Fitting a nanobody to a DUF3887 domain protein from Aquimarina

The site on this Aquimarina DUF3887 domain-containing protein mixes two kinds of chemistry. Its strands expose methionine and leucine side chains, while acidic residues and an arginine lie around them. A binder has to cover the greasy surface without burying unpaired charges. Every structure and binding outcome here is computed, and nothing has been measured.

Target: MRKLTYVLLLFGFHFGFAQTDADYDKSITTAIEAFKTGDEKKVFDLFSTDLQTTLSAEKIKELLTGTVKEFGAPSGEFDFMMEEEGVKRYLIQTDVDSFMLEIKLSGDLKITSFSVH

Starting nanobody: QVQLQESGGGLVQAGGSLRLSCAASGTIVSRHVTGWYRQAPGKEREFVAAIMIRGSTEYADSVKGRFTISRDNAKNTVYLQMNSLKPEDTAVYYCAVRIIDSRGRLIDKYWGQGTQVTVSS

The predicted pose of the binder on its target:
Amino acid sequence: MRKLTYVLLLFGFHFGFAQTDADYDKSITTAIEAFKTGDEKKVFDLFSTDLQTTLSAEKIKELLTGTVKEFGAPSGEFDFMMEEEGVKRYLIQTDVDSFMLEIKLSGDLKITSFSVH
Amino acid sequence: QVQLQESGGGLVQAGGSLRLSCAASGTIVSRHVTGWYRQAPGKEREFVAAIMIRGSTEYADSVKGRFTISRDNAKNTVYLQMNSLKPEDTAVYYCAVRIIDSRGRLIDKYWGQGTQVTVSS
């Protein structure tokens, strides 16, 4: 039993087979960096296979750049706002405004829903 | 200091309309994200609507198409127009403002006292 791995696996059995707030925070932080840099691959590579067929990397690039053009560049601040039908909505703070990011993670921490309002 | 005063709640029959007002002092609502939340008895507070700094709006799916958030900058007031009300809209409605600095960092959040909306069947 590897020392560090077994500690994480023990807590993983009780927490890691369901999404945690920390898992969502990590995914939101990755998305924020993708918005800031225009690097669609960072979020696309986290998509489930099904989402990848629905939202191409090119479409995500357009979403990232269009969002920053309309609402400004993310500052790094975000807040959970609501959850409906398993999809969480976060308010993403920018330097000049805010926008809503909808995201859902699967049990294996793939992004299964990703959209901006 | 920031103060938010909600008004316009009351008892209304299903299918009716109400307009809630959130009058703010100690801050300028057009410089911050302002929103409405609601809490029914025995339930968690839930998001209803928000108006962003530059005027775009966001709604919970359960109210989209029936509720409209708006802002009157001259009166420093945010409104929630609630049409086609349903019994499940019964709740205490809260106004909230997110105070944001010039770099986009959240400084603080302020809540109003709440106003009761009761929709009878």
């Amino acid at each position: 039993m590897r020392k560090l791995t077994y500690v994480l696996l023990l807590f993983g059995f009780h927490f890691g087979f369901a999404q945690t707030d920390a898992d969502y925070d990590k995914s939101i932080t990755t998305a924020i960096e993708a918005f800031k840099t225009g690097d669609e691959k960072k979020v696309f590579d986290l998509f489930s296979t099904d989402l990848q067929t629905t939202l191409s990397a090119e479409k995500i690039k357009e979403l990232l750049t269009g969002t920053v053009k309309e609402f400004g560049a993310p500052s790094g601040e975000f807040d959970f706002m609501m959850e409906e039908e398993g999809v969480k909505r976060y308010l993403i703070q920018t330097d000049v405004d805010s926008f809503m990011l909808e995201i859902k993670l699967s049990g294996d921490l793939k992004i299964t829903s990703f959209s901006v309002h | 200091q920031v103060q938010l005063q909600e008004s316009g709640g009351g008892l209304v029959q299903a299918g009716g309309s109400l307009r809630l007002s959130c009058a703010a002092s100690g801050t300028i609502v057009s410089r911050h994200v302002t929103g409405w939340y609601r809490q029914a008895p025995g339930k968690e507070r839930e998001f209803v609507a928000a108006i962003m700094i530059r005027g775009s709006t966001e709604y919970a799916d359960s109210v989209k198409g029936r509720f409209t958030i708006s802002r009157d900058n001259a009166k420093n007031t945010v409104y929630l127009q609630m049409n086609s009300l349903k019994p499940e809209d019964t709740a205490v409605y809260y106004c909230a403002v997110r105070i944001i600095d010039s770099r986009g960092r959240l400084i603080d959040k302020y809540w109003g006292q709440g106003t009761q909306v009761t929709v009878s069947s």

Numbering is sequential along each chain, rather than following an antibody scheme. All edits are to the binder, and the starting nanobody is the first working design.

Design 1. R105N replaces a CDR3 arginine that only grazes target E77. The variant ranks lower and is dropped. It has no reliable modelled pose, and such a faint original contact does not explain the loss.

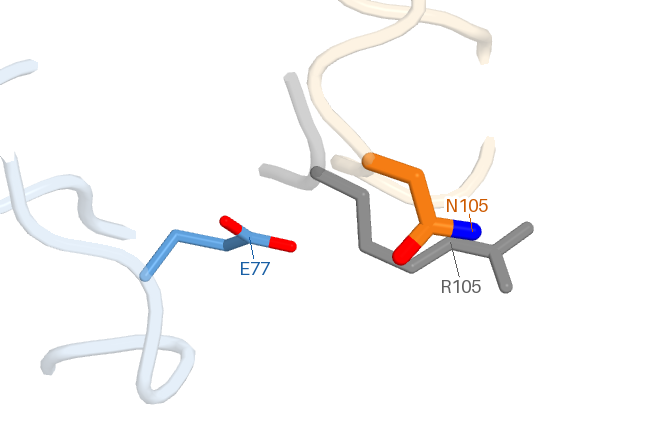
R105N overlaid on the earlier pose near E77, with the old side chain gray, the new one orange and target residues blue. These views use one predicted model apiece and draw its polar contacts as dashes; the text follows the consensus of the predictions, so the two can differ.

Design 2. R54Y, R98S, G104A and L106G come together. R54 hydrogen-bonds to the target's E70 backbone and pairs with D97, while R98 pairs with target D79 and packs against L91. G104's backbone bonds to target S75, and L106 brushes target E77 and D79. Predicted binding is weaker, so none is kept. The pose is uncertain. Removing two salt bridges may contribute, but no edit is isolated.

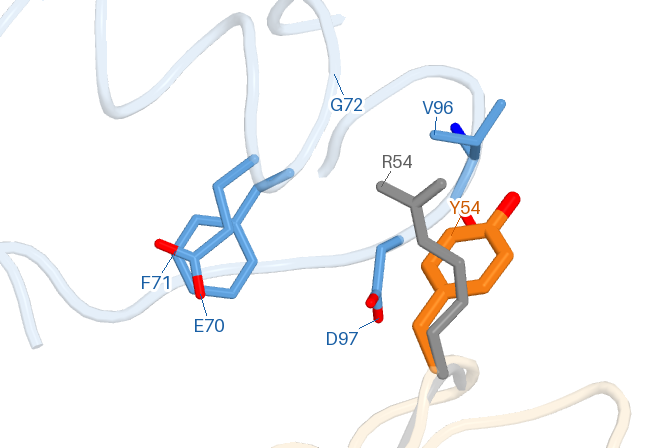
R54Y overlaid on the earlier pose, near target E70, V96 and D97.

Design 3. M52F swaps a CDR2 methionine lying against target L91 and M100 for an aromatic ring. It scores below the working design and is set aside. No dependable pose emerges, so a poor fit among these particular neighbours is only a guess.

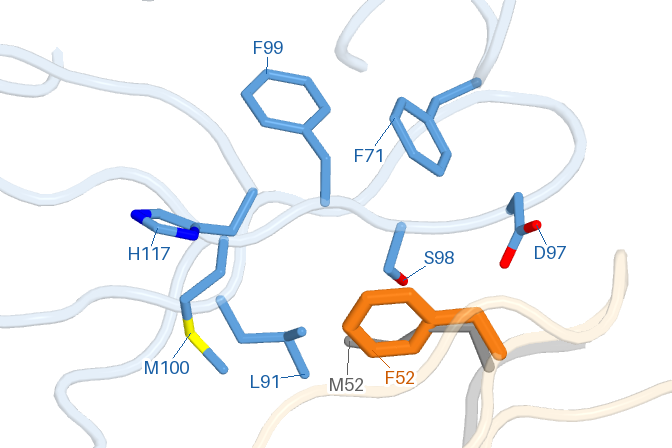
M52F beside target L91, S98 and M100.

Design 4. L106D changes the leucine that skims target E77 and D79. This is a poorer predicted binder and is discarded. Its placement is unclear, though a carboxylate next to two others would plausibly be repelled.

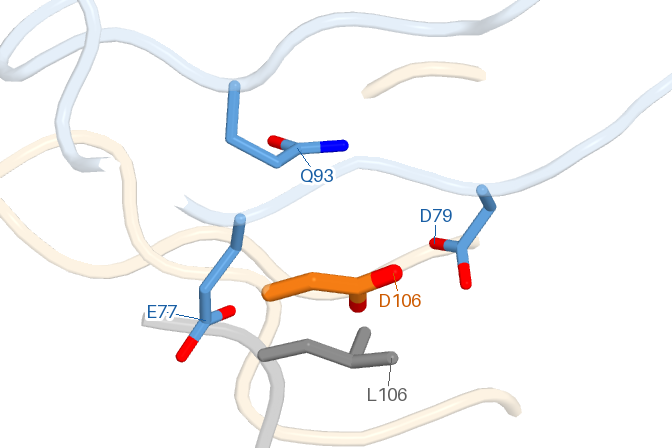
L106D near target E77, D79 and Q93.

Design 5. The edits are I53P, S56R, E58D and R98W. On the target, I53 packs and bonds to D97, S56 grazes F71, E58 contacts M100 and H117, and R98 meets D79 and L91. The combination ranks far higher and becomes the working design. R56 now lies against target F71, pairs with D97 and bonds to the S98 backbone. D58 keeps target M100 and gains a salt bridge to R89. W98 hydrogen-bonds to target D79 while covering M81 and L91. P53 makes only light contact, and binder R54 loses its salt bridge. Better charge pairing and hydrophobic coverage probably both help, but the credit cannot be divided.

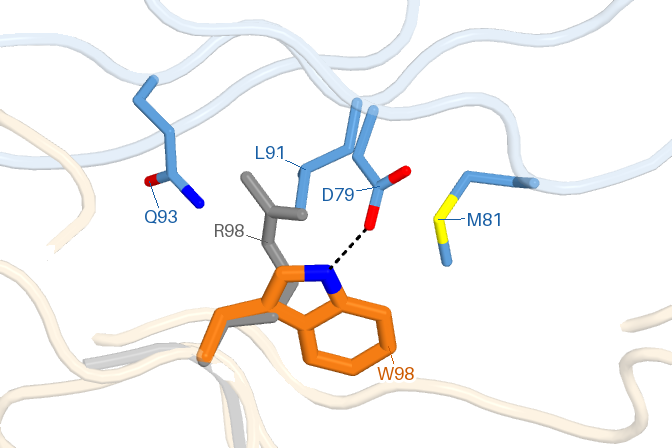
R98W, with the old binder overlaid on the new pose, near target D79, M81 and L91.

Design 6. P53I, Y59L, G104Y and R105P are combined. P53 skims target D97 and S98, Y59 and G104 make backbone bonds to target R89 and S75 respectively, and R105 grazes target S75 and E77. The set underperforms in silico and is not kept. I53 regains its D97 contacts and L59 preserves the R89 bond, but Y104 has no steady partner and binder L106 stops packing on E77. A disturbed CDR3 loop is one possible cause.

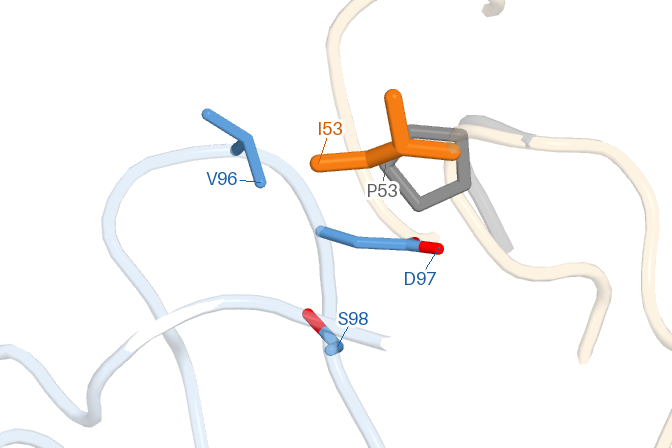
P53I beside target V96, D97 and S98.

Design 7. R54Y, D58Q, W98E and R103L alter both CDR2 and CDR3. On the target, R54 contacts E70, V96 and D97, D58 holds R89 and M100, W98 spans D79, M81 and L91, and R103 brushes S75 and D95. Predicted binding is much weaker, and the working design stays. No pose is trustworthy. Neutralising position 58 and putting an acid beside target D79 are both plausible liabilities.

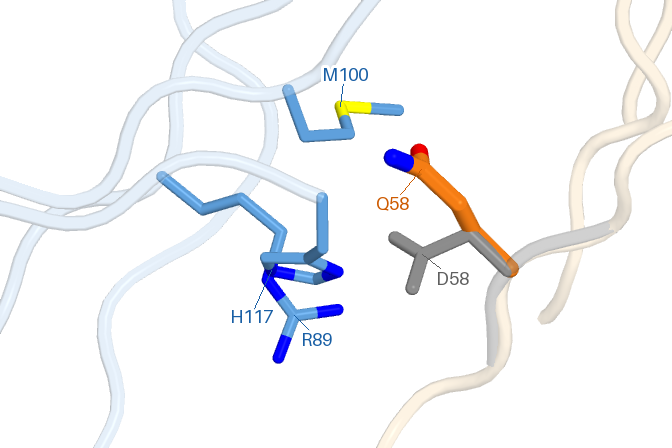
D58Q overlaid on the earlier pose, near target R89, M100 and H117.

Design 8. Next come R56G, D58T, R105K and L106M. R56 engages target F71, D97 and S98, and D58 engages target R89 and M100. R105 grazes target S75 and E77, and L106 rests on E77. The variant scores far below the working design and is dropped. It has no settled pose, perhaps because two CDR2 salt bridges disappear at once.

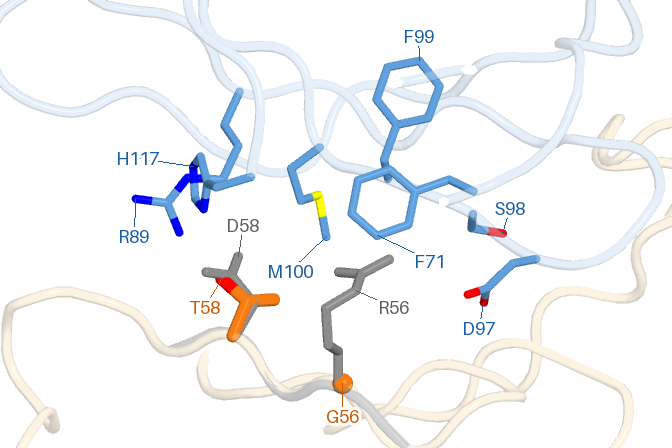
D58T and R56G overlaid on the earlier pose, near target F71, R89, D97 and M100.

Design 9. R56Y alone replaces the arginine that contacts target F71, D97 and S98. It ranks lower, so arginine stays. The tyrosine turns to target H117, packing against it and bonding to its backbone. That apparently fails to make up for leaving F71 and the nearby polar groups.

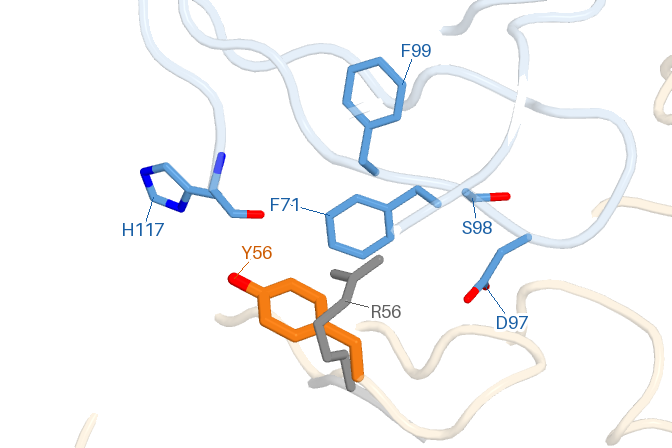
R56Y among target F71, D97, S98 and H117.

Design 10. V33T changes a CDR1 valine that packs against target L91. The result is a far better predicted binder and becomes the working design. Threonine keeps the L91 contact and adds a hydrogen bond to target S98, and binder L106 gains a backbone bond to E77. Meanwhile, binder M52 shifts from L91 to S98, and R56 loses its D97 and S98 bonds. The likely benefit is a hydroxyl that finds a partner with almost no change in side-chain size.

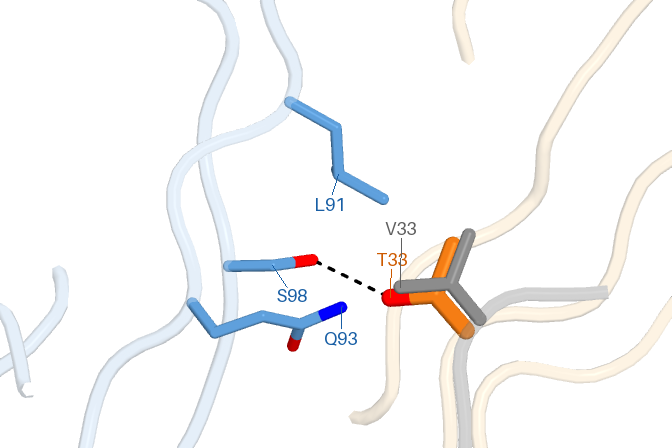
V33T beside target L91, Q93 and S98.

Design 11. This one carries T33F, P53Y, D58N and R105W. On the target, T33 contacts L91 and S98, P53 rests on D97, D58 holds R89, M100 and H117, and R105 skims S75 and E77. It ranks far lower and is discarded. With no credible pose, crowding by the new rings and loss of the charge at 58 remain unseparated possibilities.

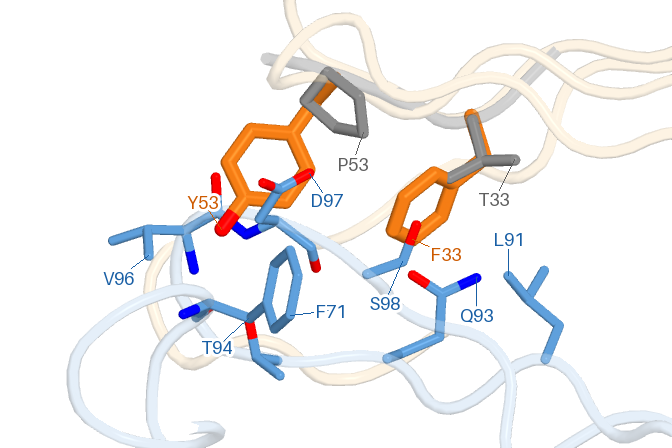
T33F and P53Y overlaid on the earlier pose, near target L91, D97 and S98.

Design 12. R103G removes a side chain that lightly touches target S75 and D95. Predicted binding is about unchanged, and the working design stays. Glycine makes the same faint contacts, suggesting that the arginine contributes little.

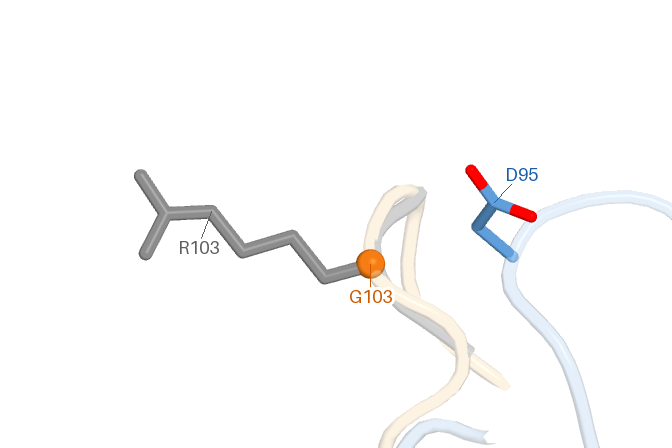
R103G near target D95.

Design 13. R105F replaces the arginine grazing target S75 and E77. It scores about level with the working design and is not adopted. The ring packs against both residues, but covering this polar edge seems to earn little.

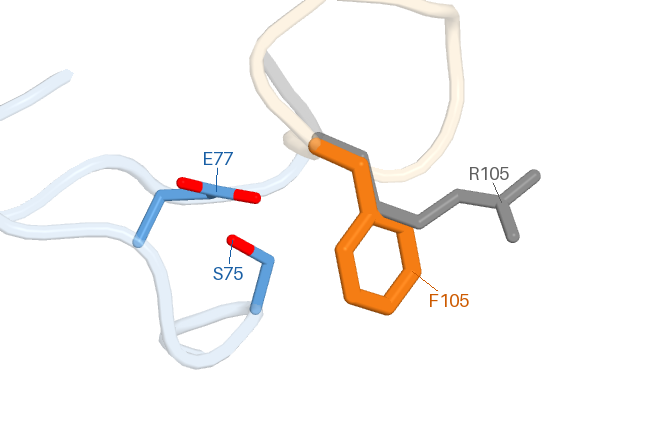
R105F beside target S75 and E77.

Design 14. M52F, I100T, R103G and D108G are made together. On the target, M52 packs against S98 and M100, I100 meets Q93, and R103 brushes S75 and D95. D108 has no steady partner. The set outperforms the working design in silico and replaces it. F52 covers target L91 and M100, T100 keeps Q93, and the glycines contribute little or no contact. Binder R56 recovers its D97 and S98 bonds, while D61 loses its salt bridge to target R89. M52F alone hurt in design 3, so its effect may depend on its neighbours, or the other edits may supply the gain.

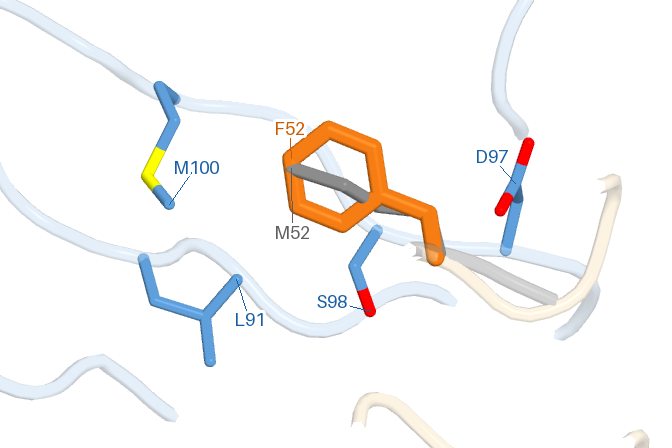
M52F near target L91, S98 and M100.

Design 15. The edits are T33F, T100V, S102G and G104Q. On the target, T33 contacts L91 and S98, T100 packs on Q93, S102 grazes D95, and G104's backbone bonds to S75. This is a much poorer predicted binder and is dropped. F33 packs against target M81, L91 and M100, and V100 keeps Q93, but G102 loses contact. The hydrogen bonds from positions 33 and 104 vanish, as does binder R54's backbone bond to D97. The added packing seems not to repay those losses.

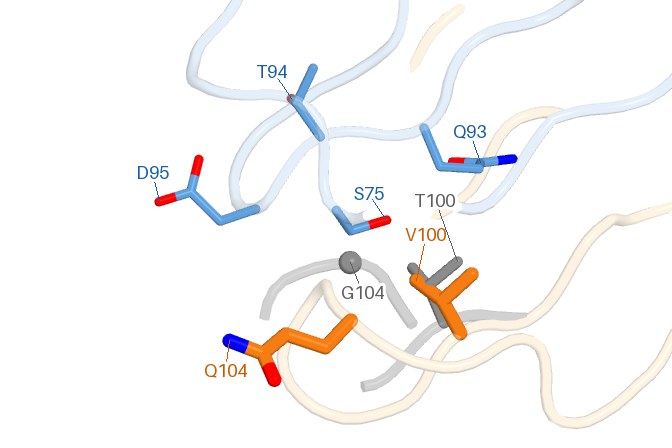
G104Q and T100V near target S75, Q93 and D95.

Design 16. D58G removes the aspartate that pairs with target R89, bonds to H117 and packs against M100. Predicted binding is far weaker, so aspartate stays. Glycine makes no steady contact, and a new bond from binder R56 to the H117 backbone does not compensate. This single edit points to the side chain at 58 as an anchor.

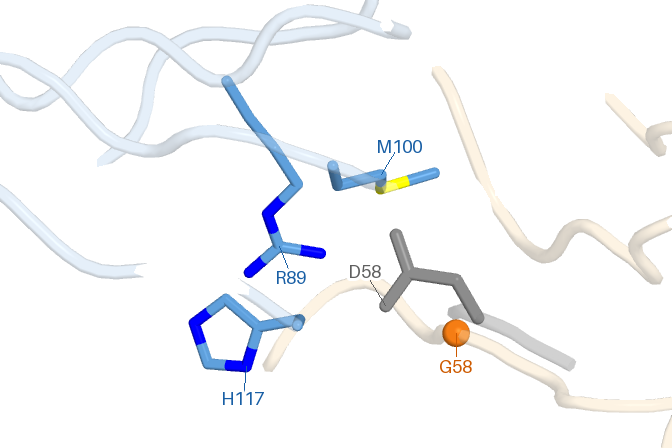
D58G near target R89, M100 and H117.

The best overall is design 14, which ranks far above the start and has a confidently predicted interface. It carries V33T, M52F, I53P, S56R, E58D, R98W, I100T, R103G and D108G.

Final nanobody: QVQLQESGGGLVQAGGSLRLSCAASGTIVSRHTTGWYRQAPGKEREFVAAIFPRGRTDYADSVKGRFTISRDNAKNTVYLQMNSLKPEDTAVYYCAVWITDSGGRLIGKYWGQGTQVTVSS

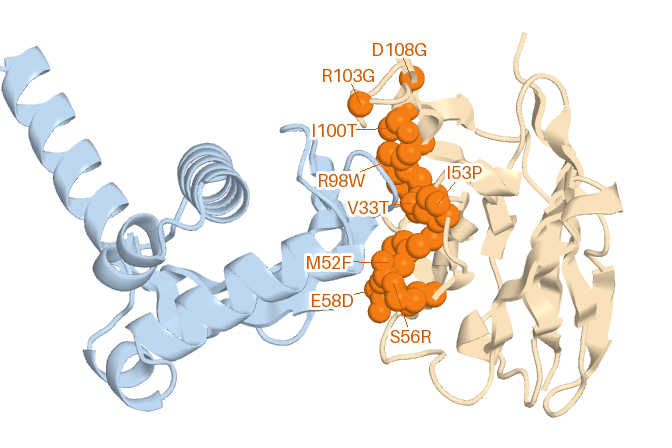
The final complex, with the target pale blue, the binder pale orange and side chains that differ from the start as orange spheres.

For this target, the predictions favor a hydrophobic centre surrounded by matched polar groups. Single edits give the clearest support to three binder positions: a small hydroxyl-bearing residue at 33 for target L91 and S98, arginine at 56 for F71 and D97, and aspartate at 58 for R89 and H117. Binder F47, F52 and W98 cover the target's M81, M82, L91 and M100, though the edits at 52 and 98 only improved the ranking in combination. Binder R54 and G104 supply hydrogen bonds that look worth preserving, and K109 pairs with target D79.

Position 103 tolerates glycine, and 105 tolerates phenylalanine but did not tolerate asparagine in the starting design. The predictions argue against an acid near target E77 and D79, against stripping the side chain at 58 or putting tyrosine at 56, and, less directly, against bulky residues at 33 or 104.